# Substitutions in a Minibinder Against a Cyanobacterial Protein

A tryptophan, flanked by leucines and close to a run of acidic residues, marked the binding site on a putative restriction endonuclease domain-containing protein from Cyanophyceae. The starting design, a 66-residue minibinder, met this target with a helix and three strands.

Target sequence: MTQAIVTTTETVNNPISSESSISKPEEQLLWASSDLELMPNNGNRYEIINGELYVTRAPHNKHQKTCGRFFTVLDVWSRATKLGEAEIGAGLIFGDNDDVIPDVIWMSKEKYAALIDDTGHFRGAPELVIEVLSSGTDNEKRDRQVKLKLYSNHGVLEYWIADWRTKQIEIYRRENGILKLAMTLFNSDTLTSPLLPEFSCLISQLFE

Starting binder: MPDVPFKSDEERRRAALKAVIAALPDGEDVADYRLFLSETNVVRQIPKDNPGGPATVTRFRAVLRR

The two are predicted to dock like this:
Amino acid sequence: MTQAIVTTTETVNNPISSESSISKPEEQLLWASSDLELMPNNGNRYEIINGELYVTRAPHNKHQKTCGRFFTVLDVWSRATKLGEAEIGAGLIFGDNDDVIPDVIWMSKEKYAALIDDTGHFRGAPELVIEVLSSGTDNEKRDRQVKLKLYSNHGVLEYWIADWRTKQIEIYRRENGILKLAMTLFNSDTLTSPLLPEFSCLISQLFE
Amino acid sequence: MPDVPFKSDEERRRAALKAVIAALPDGEDVADYRLFLSETNVVRQIPKDNPGGPATVTRFRAVLRR
């Protein structure tokens, strides 16, 4: 049997209303971006993808370190060139039912100005999104399948999936309207991107 | 005083969600559940001193299912 938790609320209407006595069937609802403020304040991260709610619990310290390393190399480059902005853990809203928190993003100056809203969230696709894998089949499936499709559908130009356990980076690049796996970089390789002129970083430095 | 505020559909939805999330057992997470909502209008007798007569009450039911 399915476990259910039920609450009931009521609102009084004026009896002069033309409203008839109607019982609407129960329907499954999609989670909305505005629902995130209702989530418990328990230190977990909540994301909404295609109206489905996902939770991420406290990450491994190496996950956090890797995120910081990606942010640092991008931030140093961005501040030197003034071509854009890197963000760590920023909210990214594609629509009412798509509200995510990628580990690291990078945006050109133009995209930054176009996407930032008055609450400090970004509304649309940055040029570059980076996800650092968390352990677990569900988390890896989320990044390699669910988020890949989301970012591809919304116009992200490059999507990097980094695995601190194997010290590898899968690089997806937009080609013919979709994100396609362009290469897998290994610990001894050098990371570059056409989005980031003259950017260069030894992969091993990101995973130390 | 005629000060009963009309609640929008959004305010009613949020109240129902807040209540059902608060009802979760300790140790469980809302992300493990699917969300359902239903709406039912019910006619109720209201005290005679109410000049509007009988009133329709809209009942919202929020359900979390695994």

All structures and outcomes here were predicted by computation rather than measured, and real binding may differ. Each candidate was made from the incumbent, the best design up to that point.

## 1. Phenylalanine 36 to aspartate

Phe36, on the binder's first strand, lay against target Glu26, Glu27 and Gln28. The candidate carrying aspartate was predicted to underperform the incumbent. It could not be placed reliably on the target, but the substitution probably removed useful packing and brought a negative charge toward the glutamates. Phe36 stayed.

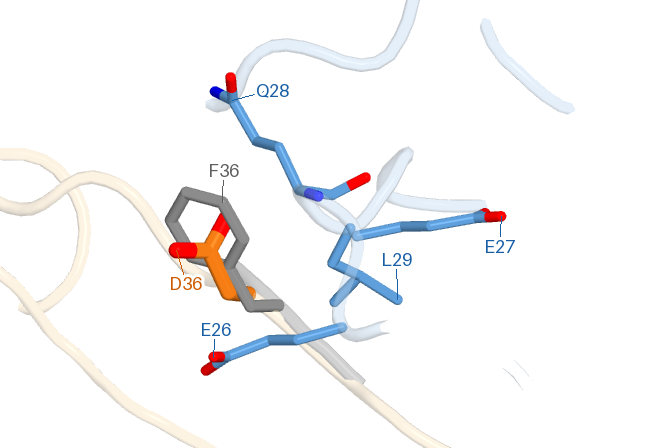
Phenylalanine 36 to aspartate, with the old side chain gray, the new one orange, and target Glu26, Glu27, Gln28 and Leu29 blue. Only one of the repeated predictions is pictured each time, with dashes for its possible hydrogen bonds; the text counts only contacts that most of the models share.

## 2. Proline 54 to alanine

Pro54, in a binder loop, grazed target Pro15. Alanine was modelled here and appeared to leave binding unaffected. It brushed target Ile16 instead, suggesting that the rigid proline ring contributed little. The substitution was not kept.

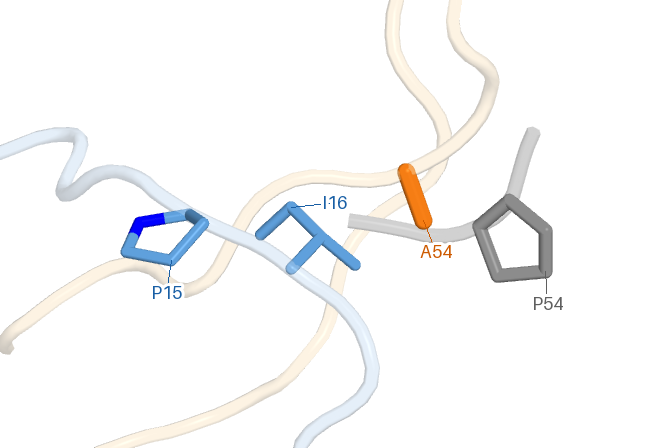
Proline 54 to alanine, with target Pro15 and Ile16.

## 3. Lysine 7 to tyrosine

The binder's loop residue Lys7 only just reached target Thr11. Tyrosine yielded predicted binding equivalent to the incumbent's. Its ring rested on Thr11, and binder Val4 and Pro5 gained contacts, while binder Val57 lost target Val12. The added contacts brought no evident benefit, and Lys7 remained.

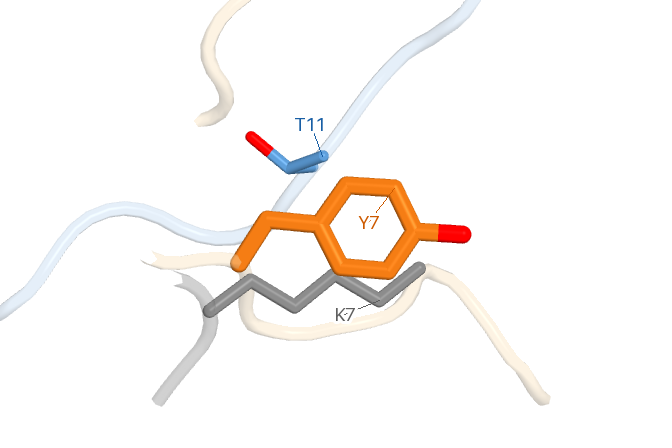
Lysine 7 to tyrosine, with target Thr11.

## 4. Leucine 37 to tyrosine

Leu37, on the binder's first strand, shared a backbone hydrogen bond with target Glu27 and leaned on target Leu29. With tyrosine, the modelled interaction was undisturbed. Both contacts survived, probably because backbone pairing depends little on the side chain and the ring could also cover Leu29. The incumbent stood.

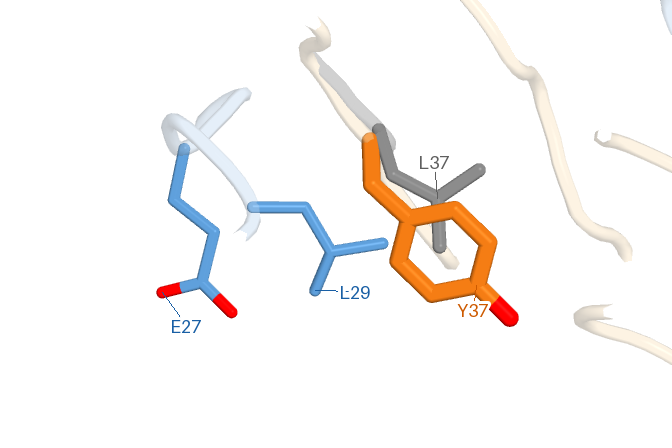
Leucine 37 to tyrosine, with target Glu27 and Leu29.

## 5. Arginine 14 to histidine and alanine 31 to threonine

The binder's helical Arg14 formed a salt bridge with target Glu37 and contacted Ser34 and Leu38. Its loop residue Ala31 touched target Leu53 and Val55. In predicted binding, the pair of substitutions left the candidate on par with the incumbent.

His14 exchanged the salt bridge for a hydrogen bond to target Asp35, while Thr31 additionally reached target Tyr46 and Tyr54. Gains and losses may have cancelled, and neither substitution was kept.

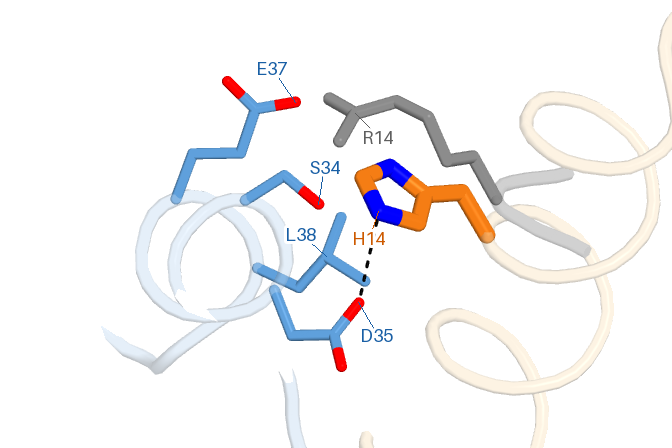
Arginine 14 to histidine, with target Ser34, Asp35, Glu37 and Leu38.

## 6. Threonine 40 to leucine

Thr40, in a binder loop, hydrogen-bonded to target Ser23. With leucine, the computed outcome was no change. Leu40 still touched Ser23 without the hydrogen bond, which was therefore probably worth little. Threonine was retained.

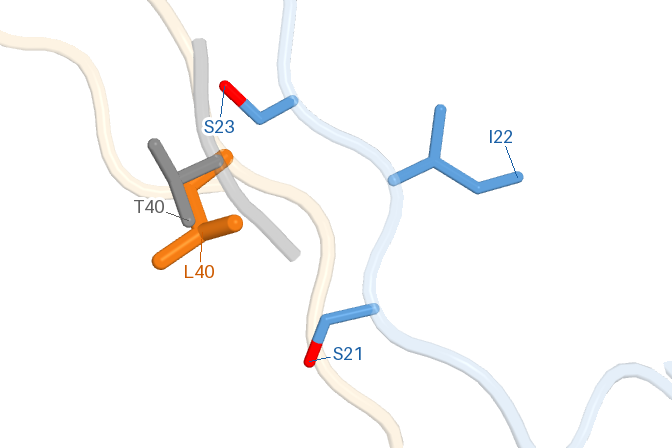
Threonine 40 to leucine, with target Ser21, Ile22 and Ser23.

## 7. Alanine 23 to serine and phenylalanine 36 to aspartate

Ala23, on the binder's helix, skimmed target Ile5 and Thr7, while binder Phe36 covered target Glu26 through Gln28. Carrying both substitutions, the candidate was expected to underperform the incumbent. No dependable bound arrangement emerged. Aspartate alone had done the same, making it the likely cause. Both were set aside.

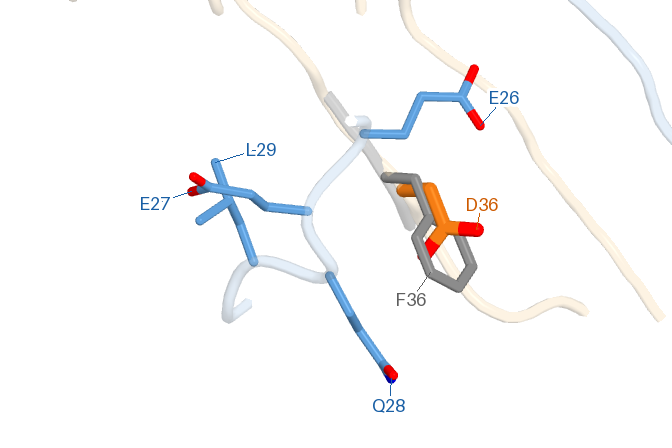
Phenylalanine 36 to aspartate, with target Glu26 through Leu29.

## 8. Leucine 35 to asparagine

Leu35, on the binder's first strand, paired its backbone with target Leu29 and nestled against both Leu29 and Trp31. Asparagine, when modelled, appeared to impair binding severely. The binder's placement became uncertain, plausibly because a polar amide is costly to bury against hydrophobic side chains. The candidate was discarded.

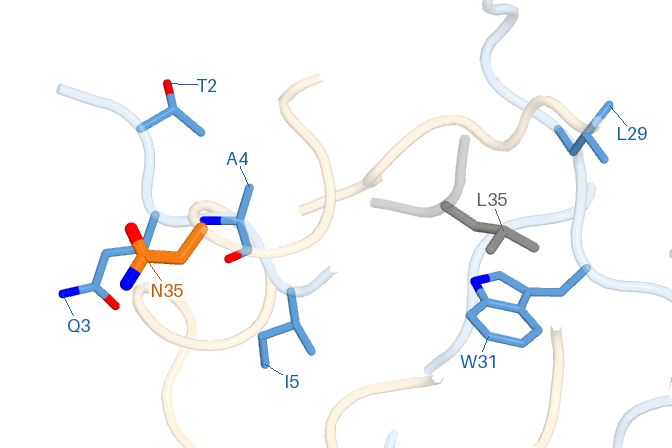
Leucine 35 to asparagine, laid onto the earlier design's pose, with target Thr2 through Ile5, Leu29 and Trp31.

## 9. Alanine 23 to serine and arginine 59 to histidine

Binder Ala23 lightly touched target Ile5 and Thr7. Arg59, on the binder's third strand, contacted target Thr8 and formed a salt bridge with Glu10. Together, the substitutions yielded tighter predicted binding, and both entered the new incumbent.

Ser23 made no consistent target contact, and His59 hydrogen-bonded to Glu10. Some contacts disappeared, including binder Arg44's salt bridge to that glutamate. The contacts did not explain the gain, and neither substitution could be credited alone.

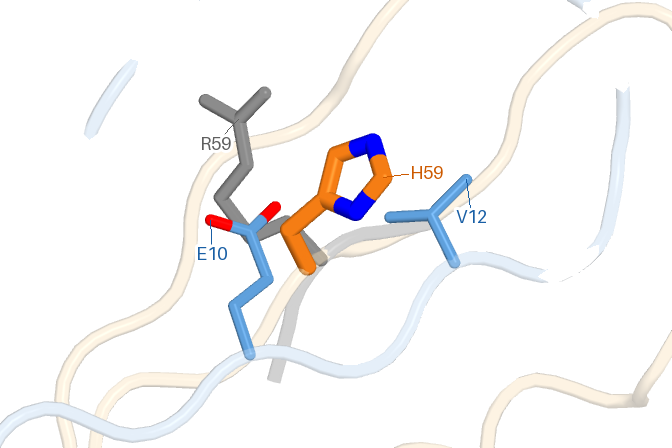
Arginine 59 to histidine, with the old binder laid onto the new pose beside target Glu10 and Val12.

## 10. Alanine 16 to valine and histidine 59 to arginine

Ala16, on the binder's helix, grazed target Thr9, while binder His59 engaged target Glu10. Under both substitutions, the predicted strength of the interaction was undisturbed. Val16 met target Thr8, and Arg59 lay against target Thr7 and Thr9. Either histidine was dispensable or valine made up for its loss. Ala16 and His59 stayed.

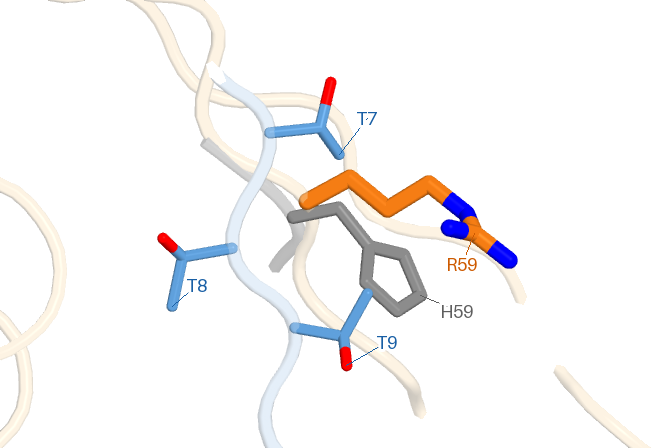
Histidine 59 to arginine, with the old binder laid onto the new pose beside target Thr7, Thr8 and Thr9.

## 11. Leucine 35 to methionine

Binder Leu35 still rested on target Leu29 and Trp31. Methionine made the candidate superior to the incumbent in predicted binding and was carried forward.

Met35 kept the same partners and backbone bond while nearby packing rearranged: target Leu29, for example, gained binder Leu17 and lost binder Leu37. Taken with the asparagine result, this suggested a position that needed a hydrophobic side chain and accommodated a longer, more flexible one especially well.

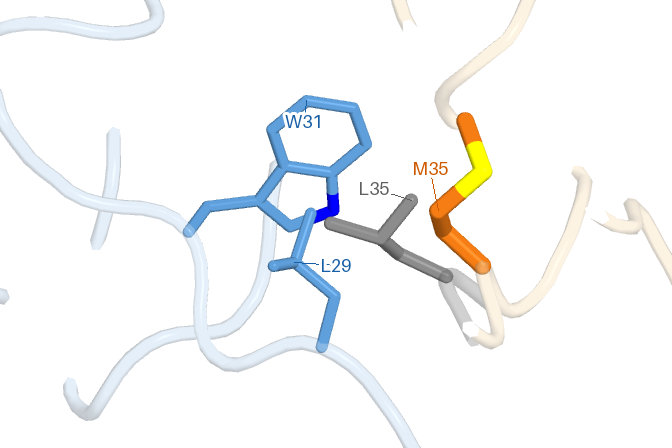
Leucine 35 to methionine, with target Leu29 and Trp31.

## 12. Phenylalanine 60 to tryptophan

Phe60, on the binder's third strand, made only marginal contact with target Thr9. The computed outcome of tryptophan was a loss. The binder shifted, leaving Trp60 brushing target Ile5, Val6 and Thr7. The larger ring may have disturbed the strand's seating, and it was rejected.

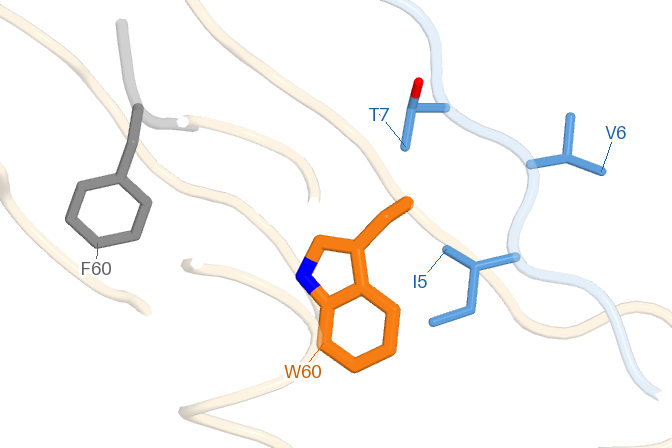
Phenylalanine 60 to tryptophan, with the old binder laid onto the new pose beside target Ile5, Val6 and Thr7.

## 13. Phenylalanine 60 to tyrosine

The same binder residue, just touching target Thr9, next became tyrosine. This candidate was predicted to match the incumbent. Tyr60 grazed target Val6, so ring size probably mattered more here than direct contact. Phe60 remained.

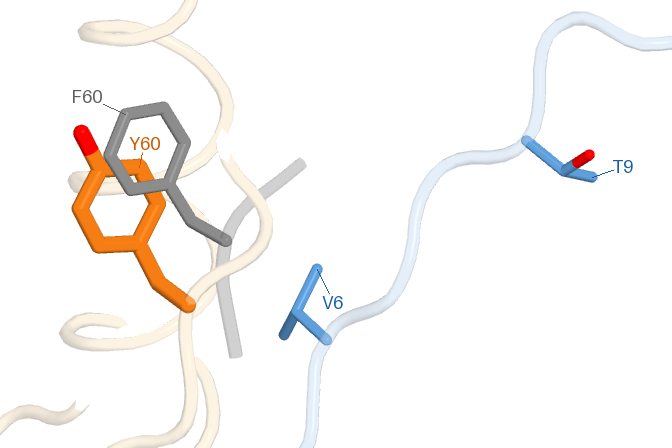
Phenylalanine 60 to tyrosine, with target Val6 and Thr9.

## 14. Leucine 37 to tyrosine and serine 38 to lysine

On the binder's first strand, Leu37 paired with the backbone of target Glu27, and Ser38 touched target Glu26. Modelled together, the substitutions appeared to impair binding greatly.

Tyr37 kept the backbone bond and reached target Leu29, while Lys38 lay against Glu26 without a salt bridge. Contacts with target Ser21 and Ser23 were lost as others formed. Tyrosine had been neutral in candidate 4, so suspicion fell on lysine or the combination, although the incumbent had changed since then. Neither was kept.

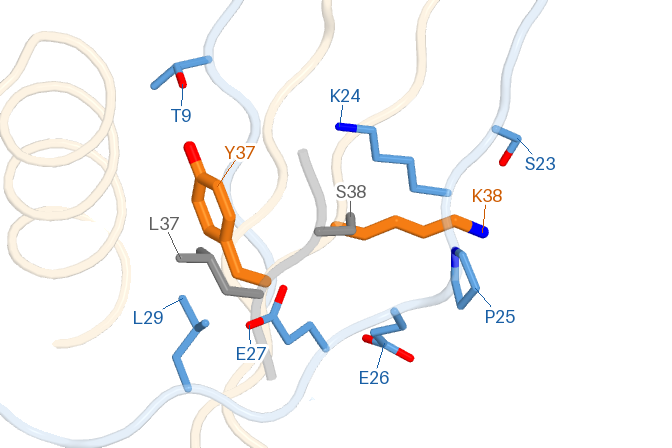
Leucine 37 to tyrosine and serine 38 to lysine, with target Thr9, Ser23 through Glu27, and Leu29.

## 15. Arginine 44 to leucine

Arg44, on the binder's second strand, no longer had a stable target partner. Leucine yielded a binder predicted to be tighter and was adopted.

Leu44 settled against target Pro25, and the binder shifted, bringing its Phe6 onto target Ile5 and drawing its Phe36 and Ser38 away from target Glu26. A nonpolar side chain probably suited the proline ring, though the repositioning may also have contributed.

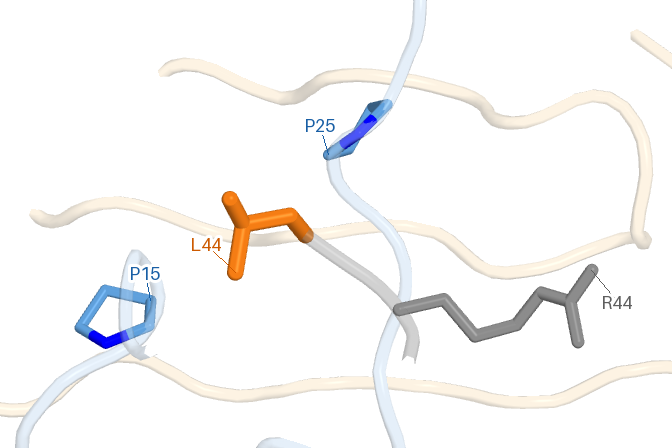
Arginine 44 to leucine, with the old binder laid onto the new pose beside target Pro15 and Pro25.

## What the predictions favored

Candidate 15 was the best overall, with far better predicted binding than the start and a confidently modelled interface. It carried alanine 23 to serine, leucine 35 to methionine, arginine 44 to leucine and arginine 59 to histidine.

Final binder: MPDVPFKSDEERRRAALKAVIASLPDGEDVADYRMFLSETNVVLQIPKDNPGGPATVTHFRAVLRR

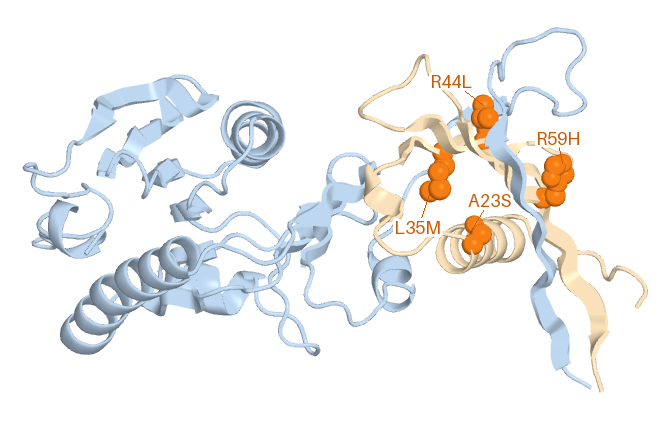
The final complex, with the target pale blue, the binder pale orange, and side chains that differ from the start as orange spheres.

The modelled interface rested on backbone pairing: binder positions 35 and 37 with target Leu29 and Glu27, and the third strand with target Thr2 through Val12. Binder Leu17, Ile21, Val30 and Met35 clustered around target Trp31. Binder Arg13 and Arg14 met the acidic patch of target Asp35 and Glu37, although Arg14 appeared replaceable.

The predictions favored a flexible hydrophobic residue at binder position 35, phenylalanine over aspartate at 36, a nonpolar residue at 44 and a single aromatic ring at 60. Ser23 and His59 were supported only as a pair. The choices predicted to weaken binding were a polar amide at 35, negative charge at 36, tryptophan at 60, and Tyr37 combined with Lys38.